Engineer: This site asks a binder to deal with exposed tryptophans, an open strand edge and a scatter of charged side chains all at once. The target is a NIPSNAP family protein from Planctomycetota, possibly just one domain of it.

Target sequence: MGAIGLGLLMAAGAARAGAAAPKQVLELRLYTVEAGEKRQRLDEFLGKVAIPAWNRIGIRPVGVWEAADGKRADLYVLLPHASMEAFATSRQRLLADAEFQKAGEPFLTLPKSDPLYRRIESTLMLAFDDCPKVEDAVKDDTRLFQLRIYESHSLLKGQRKVEMFNTGGEIALFRQCGMQPVFFGEALAGTKIPNLTYMVVFKDEAAQKANWKKFVTSPEWKAISGKPIYKDTVSHITNIVLKPTACSQL

The starting minibinder, 91 residues long: DRDRDDRDYDRDDRDLDERMSRGRGFVSYTYRQLLRFLKRQARRLGATDRNGDMNLLALVESGEFNYAEYIVDLMHNSPEYAEEWRRQMRR

Predicted starting complex, target first:
Amino acid sequence: MGAIGLGLLMAAGAARAGAAAPKQVLELRLYTVEAGEKRQRLDEFLGKVAIPAWNRIGIRPVGVWEAADGKRADLYVLLPHASMEAFATSRQRLLADAEFQKAGEPFLTLPKSDPLYRRIESTLMLAFDDCPKVEDAVKDDTRLFQLRIYESHSLLKGQRKVEMFNTGGEIALFRQCGMQPVFFGEALAGTKIPNLTYMVVFKDEAAQKANWKKFVTSPEWKAISGKPIYKDTVSHITNIVLKPTACSQL
Amino acid sequence: DRDRDDRDYDRDDRDLDERMSRGRGFVSYTYRQLLRFLKRQARRLGATDRNGDMNLLALVESGEFNYAEYIVDLMHNSPEYAEEWRRQMRR
């Protein structure tokens, strides 16, 4: 039981501890903005100034979406960061970028009476083990995104739902059924906490309908959804169908 | 609410039902709102069993709307409906 036994235990533990892939820190922003000229100005800032600057400091791909029903001018913006440190330093690095300063000046110096946007509301998330970075697999012009927020009534129940998606096999089944992941994140800070938030993409609306039907009728979903540990884990659901804007990199 | 089902359906419920039926916009709901919506749709479509309870499989198969994602949401929060779905799928 000497050094050999300890060495074997340490190696086994190290292998299991080192299995997880690095996970992105995901920043999801909701920009509240008036329709019309103010929305067009925000679109211009994002496309010509902000996204190029974010890309220069290592934030890519950047997603930008609007409601698919055309009834809201607000924009959802996804910023994937390589780490918490990358997130925490990103504002300072952005403001130190000379091209951002120059190109951004007409937008960043707008007075309080004529702001670029009304408000930004943000959720900061840790990506899931089974989708550790943003994916960009569907390129069709008809592509339709679905953003879903699952709130839980306690920290423990939220963790159970996160587990269901990962080791429970729900993300793997999503892939098999054509709910192609864009991101999955567990909220670290923001509103409606605890929550997990995810986005999937479909070729089109017909695929959305067909793929969800395939999922719910699958034998694998029957097995996953039957596990008692996963029951009663979601208290409130938000569902938003989105389409990408012209400047979106997703 | 349950006592005021189909006969006393108010404006807020009608508006939510319309948004949930479209499937292309922003919608947000609790478990209770989801369950009420599905029960109303099942009755409207005749997707009920002989006891008047929702037939979940018939809702999914109706083709009118993609109820599959709503049934998934129901199963997340309701052990009895998750078991009912599994029972119906064995048929």

How do the two meet?

Analyst: Every structure and outcome here is computed, and none has been tested experimentally. The binder's strand pairs with target Ile237 and Asn239, its fourth helix lies against target Trp212, Val216 and Trp221, and its fifth reaches target Thr217 and Lys222.

Engineer: What does Arg86→Glu do, in the binder's fifth helix?

Analyst: It is predicted to strengthen binding, and this mutant becomes the current lead. Arginine rests against target Lys222 with its positive charge near Lys231. Glutamate keeps the Lys222 contact and adds a salt bridge to it, while a few contacts shift elsewhere. Relief of repulsion among these lysines is a likely reason.

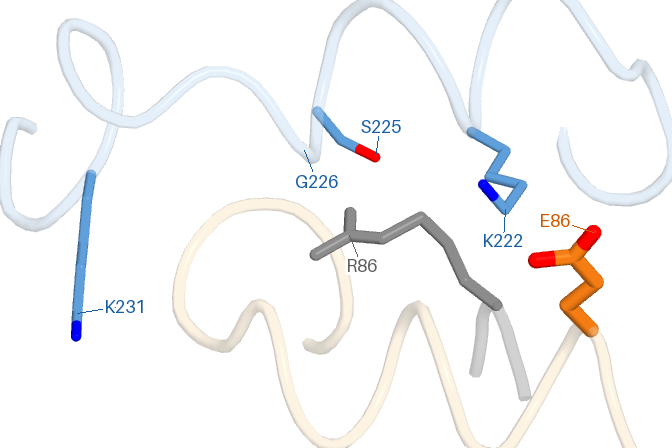
Arg86→Glu near target Lys222 and Lys231, with the old side chain gray, the new one orange and target residues blue. Here and below, any dashes link polar atoms that lie close in one sampled model; the text counts only contacts that most of the models share.

Engineer: And Trp85→Phe, next door?

Analyst: The change is computed to be favorable and joins Glu86 in the current lead. Both rings lie against target Val216 and Thr217, though phenylalanine gives up a hydrogen bond to the Val216 backbone. Binder Glu83 also gains a salt bridge to target Lys222, so the smaller ring may let the helix settle better.

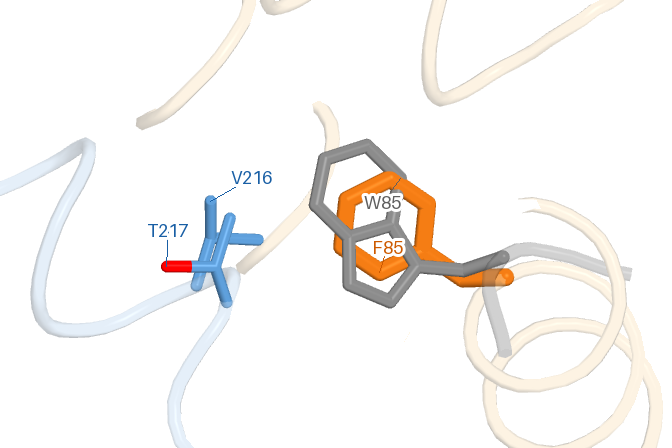
Trp85→Phe beside target Val216 and Thr217.

Engineer: What about Phe85→Ile at the same position?

Analyst: Predicted binding weakens, so Phe85 stays. Isoleucine only grazes target Val216 and loses Thr217. A short, branched side chain probably cannot cover the surface that a ring does.

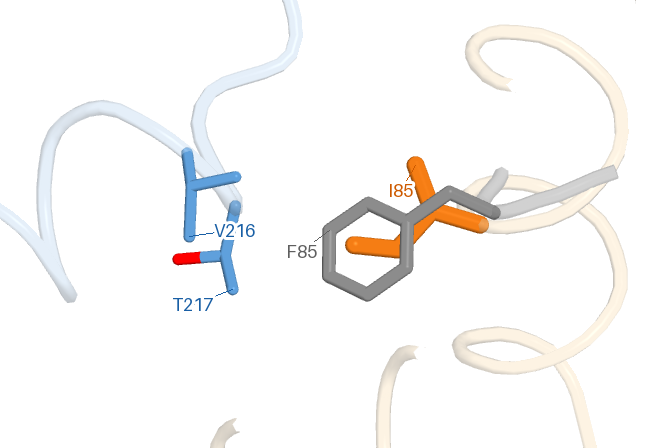
Phe85→Ile beside target Val216 and Thr217.

Engineer: How does Phe65→Tyr fare, in the loop before the fourth helix?

Analyst: It is computed to be about neutral and is not carried forward. Phenylalanine skims target Glu205, Gln208 and Lys209, and tyrosine skims only Lys209. The added hydroxyl seems to find little to do.

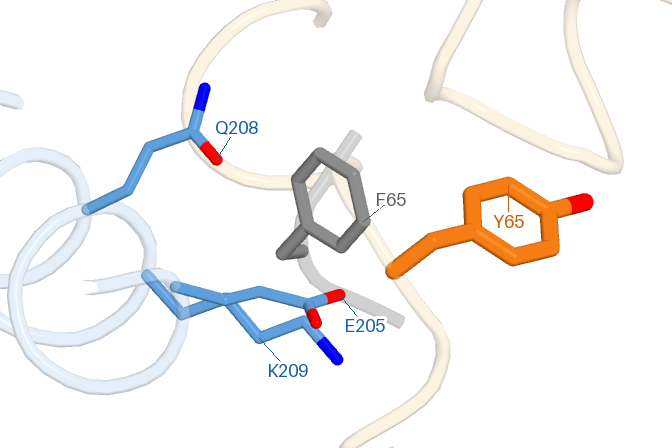
Phe65→Tyr near target Glu205, Gln208 and Lys209.

Engineer: What happens with Thr30→Gly in the binder's strand?

Analyst: It is predicted to weaken binding greatly, and the current lead stands. Threonine only brushes target Ser235 and His236, yet the glycine mutant cannot be placed on the target with confidence. Those light contacts don't explain it. Threonine favors strands while glycine is very flexible, so the strand may lose its shape.

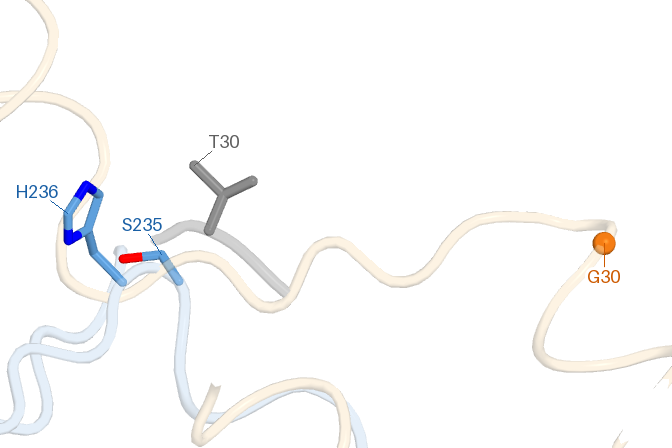
Thr30→Gly, overlaid on the earlier design's pose, near target Ser235 and His236.

Engineer: And Leu34→Phe + Val72→Met, in the second and fourth helices?

Analyst: That pair is computed to be strongly unfavorable and is dropped. Position 34 has no stable target contact with either side chain. Methionine at 72 touches the same target residues as valine: Trp212, Phe215, Val216 and Trp221. It may crowd that hydrophobic pocket, or Phe34 may disturb the binder's fold; this mutant cannot separate the two.

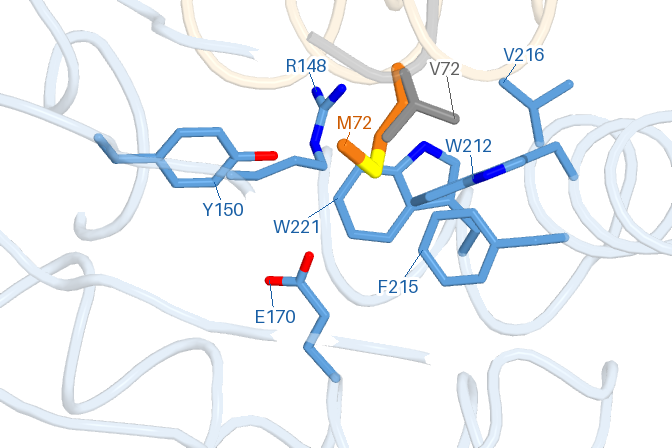
Val72→Met among target Trp212, Phe215, Val216 and Trp221.

Engineer: What of Val27→Gln + Tyr31→Lys, in the strand and second helix?

Analyst: Together they are predicted to weaken binding, so neither is kept. Gln27 retains the backbone pairing with target Asn239 and adds another hydrogen bond to it, while position 31 stays at the fringe, near target Ser235. Binder Ser28, however, loses its hold on target Thr238. The strand may sit less well, though either change could be responsible.

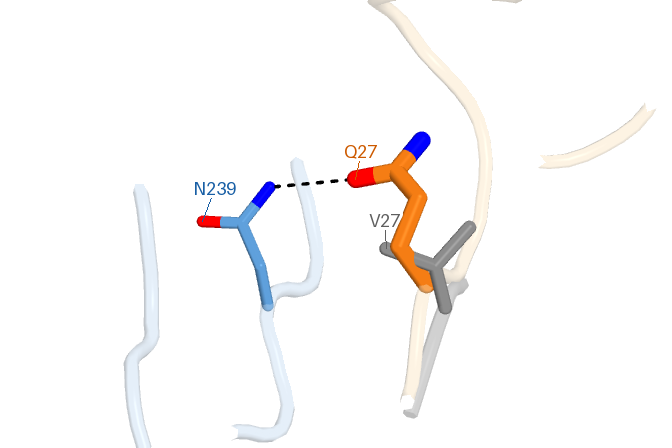
Val27→Gln beside target Asn239.

Engineer: How about Phe65→Glu + Glu86→Leu, in the loop and fifth helix?

Analyst: This mutant is computed to be unfavorable, leaving the current lead in place. Glu65 hardly reaches target Lys209, and Leu86 still lies against target Lys222 but forms no salt bridge. The cost could come from losing the loop's ring, from putting a nonpolar group beside lysine, or from both.

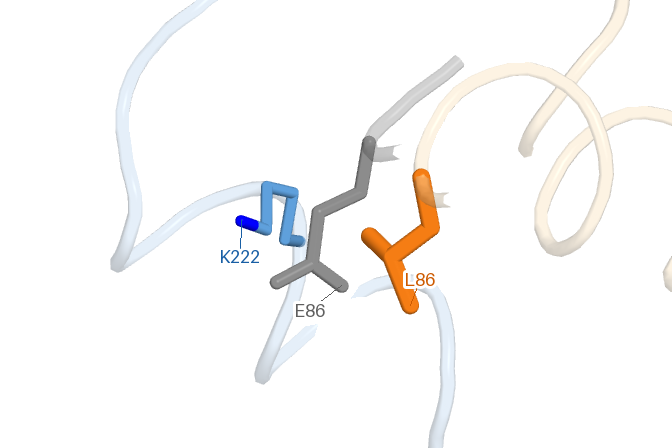
Glu86→Leu beside target Lys222.

Engineer: And Ser28→Leu + Glu61→His, in the strand and third helix?

Analyst: Predicted binding is about the same, and the pair is not adopted. Leucine trades serine's hydrogen bonds to target His236 and Thr238 for packing against His236. Histidine replaces a salt bridge to target Lys213 with a hydrogen bond. Each trade may be roughly even, or the two may offset each other.

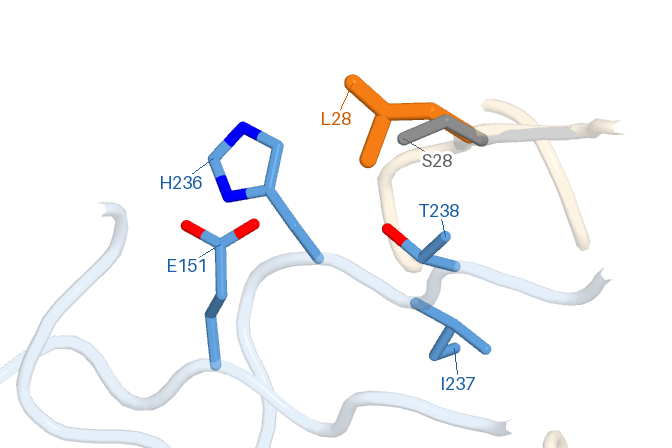
Ser28→Leu near target His236, Ile237 and Thr238.

Engineer: What does Glu80→Asp do in the fifth helix?

Analyst: It is predicted to weaken binding, so Glu80 remains. Glutamate just reaches target Lys231, whereas the shorter aspartate holds no lasting contact. Binder Glu86 also loses its salt bridge to target Lys222, although binder Asn66 gains contact with target Lys209. Aspartate suits helices less well, which may unsettle this one.

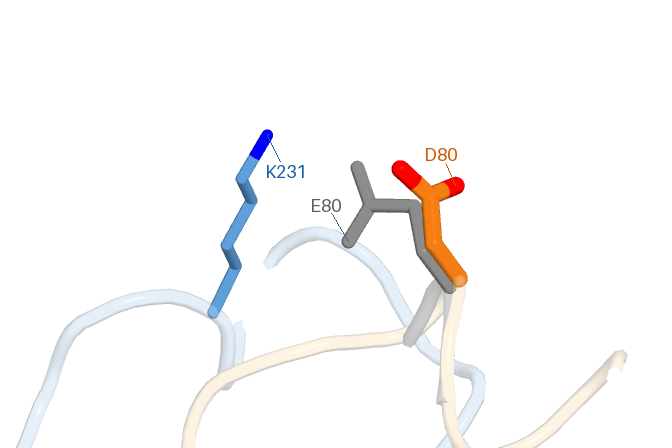
Glu80→Asp near target Lys231.

Engineer: What comes of Ile71→Arg + Asn77→Val, both in the fourth helix?

Analyst: The computed effect is strongly unfavorable, and both are set aside. Arginine loses isoleucine's contact with target Val216. Valine still touches target Val234, but asparagine's hydrogen bonds to the backbone of Asp232, Thr233 and Val234 disappear. Binder Val60 and Glu83 lose contacts too. Either the lost hydrophobic cover or the lost polar anchor could matter.

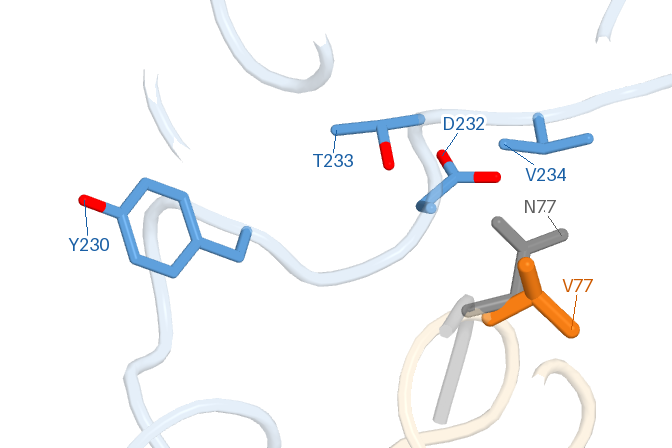
Asn77→Val beside target Asp232, Thr233 and Val234.

Engineer: And Glu86→Gln on its own?

Analyst: It is computed to make little difference, so the current lead keeps Glu86. Glutamine rests on target Lys222 without a salt bridge. That suggests the earlier gain here owes more to removing arginine than to forming an ion pair, and that losing this bridge does not by itself explain the Leu86 or Asp80 mutants.

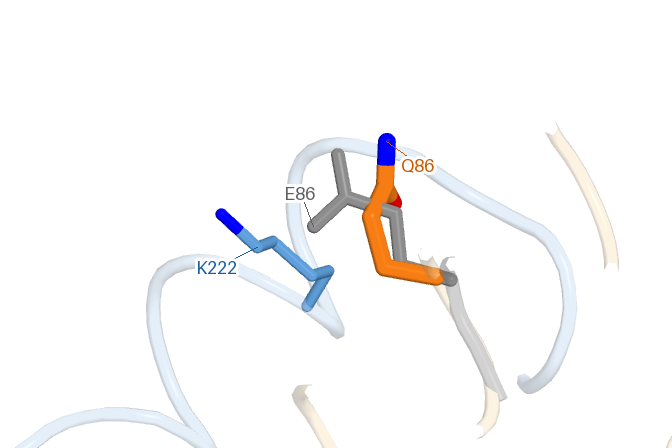
Glu86→Gln beside target Lys222.

Engineer: What about Tyr31→Pro, at the start of the second helix?

Analyst: Binding is predicted to be essentially unchanged, and Tyr31 stays. Tyrosine lightly touches target Val234 and Ser235, while proline sits against Ser235. Proline often fits a helix's first turn, which may be why it is tolerated.

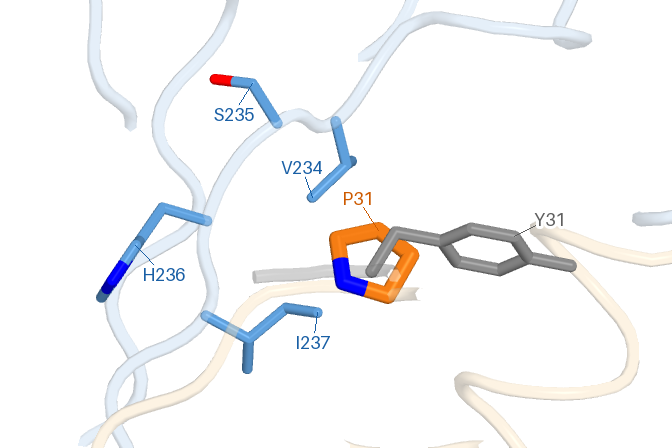
Tyr31→Pro near target Val234 and Ser235.

Engineer: How does Arg24→Lys + Phe26→Glu fare, in the loop before the strand?

Analyst: The pair is predicted to strengthen binding, making this mutant the current lead. Lysine keeps arginine's contact with target Asp69 and its salt bridge to Glu205. Where phenylalanine lies on target Thr238 and Ile240, glutamate keeps Ile240 and adds a salt bridge to Arg72 and a hydrogen bond to Tyr76. Those new polar partners are a plausible reason, but neither change is seen alone.

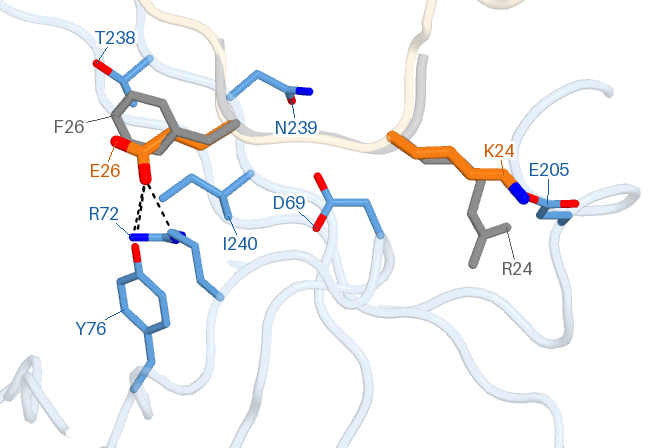
Arg24→Lys + Phe26→Glu among target Asp69, Arg72, Tyr76, Glu205 and Ile240.

Engineer: Which design is best overall?

Analyst: That one, carrying Arg24→Lys + Phe26→Glu + Trp85→Phe + Arg86→Glu. It is computed to be far more favorable than the start, with a confidently predicted interface.

Its sequence: DRDRDDRDYDRDDRDLDERMSRGKGEVSYTYRQLLRFLKRQARRLGATDRNGDMNLLALVESGEFNYAEYIVDLMHNSPEYAEEFERQMRR

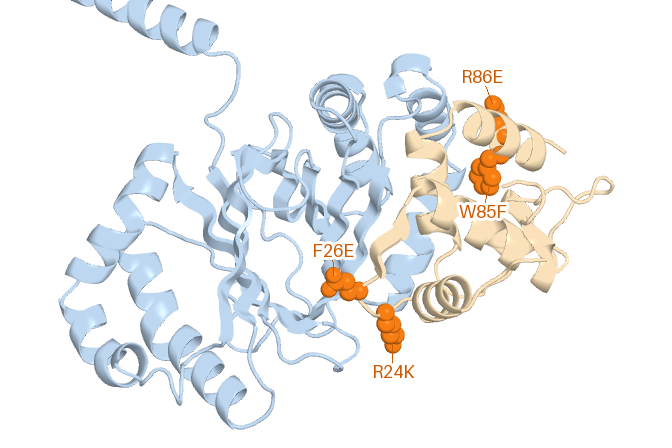
The final complex, with the target pale blue, the binder pale orange and side chains that differ from the start as orange spheres.

Engineer: So what does this target want from a binder?

Analyst: The predictions favor a binder strand paired with target Ile237 and Asn239, with threonine rather than glycine at 30. In the fourth helix, hydrophobic Ile71 and compact Val72 cover the target's Val216 patch, and Asn77 hydrogen-bonds to the target's loop backbone, though these three are varied only in pairs. Binder Glu69 and Asp73 pair with target Arg148, and binder His76 lies against target Trp221, but no mutant tests them.

At the edges, the predictions favor phenylalanine at 85, glutamate or glutamine at 86, glutamate at 80, and Lys24 together with Glu26. Positions 31 and 65 allow some variation. They disfavor arginine beside the target's Lys222 and Lys231, isoleucine at 85, and changes likely to loosen the strand or the contacting helices.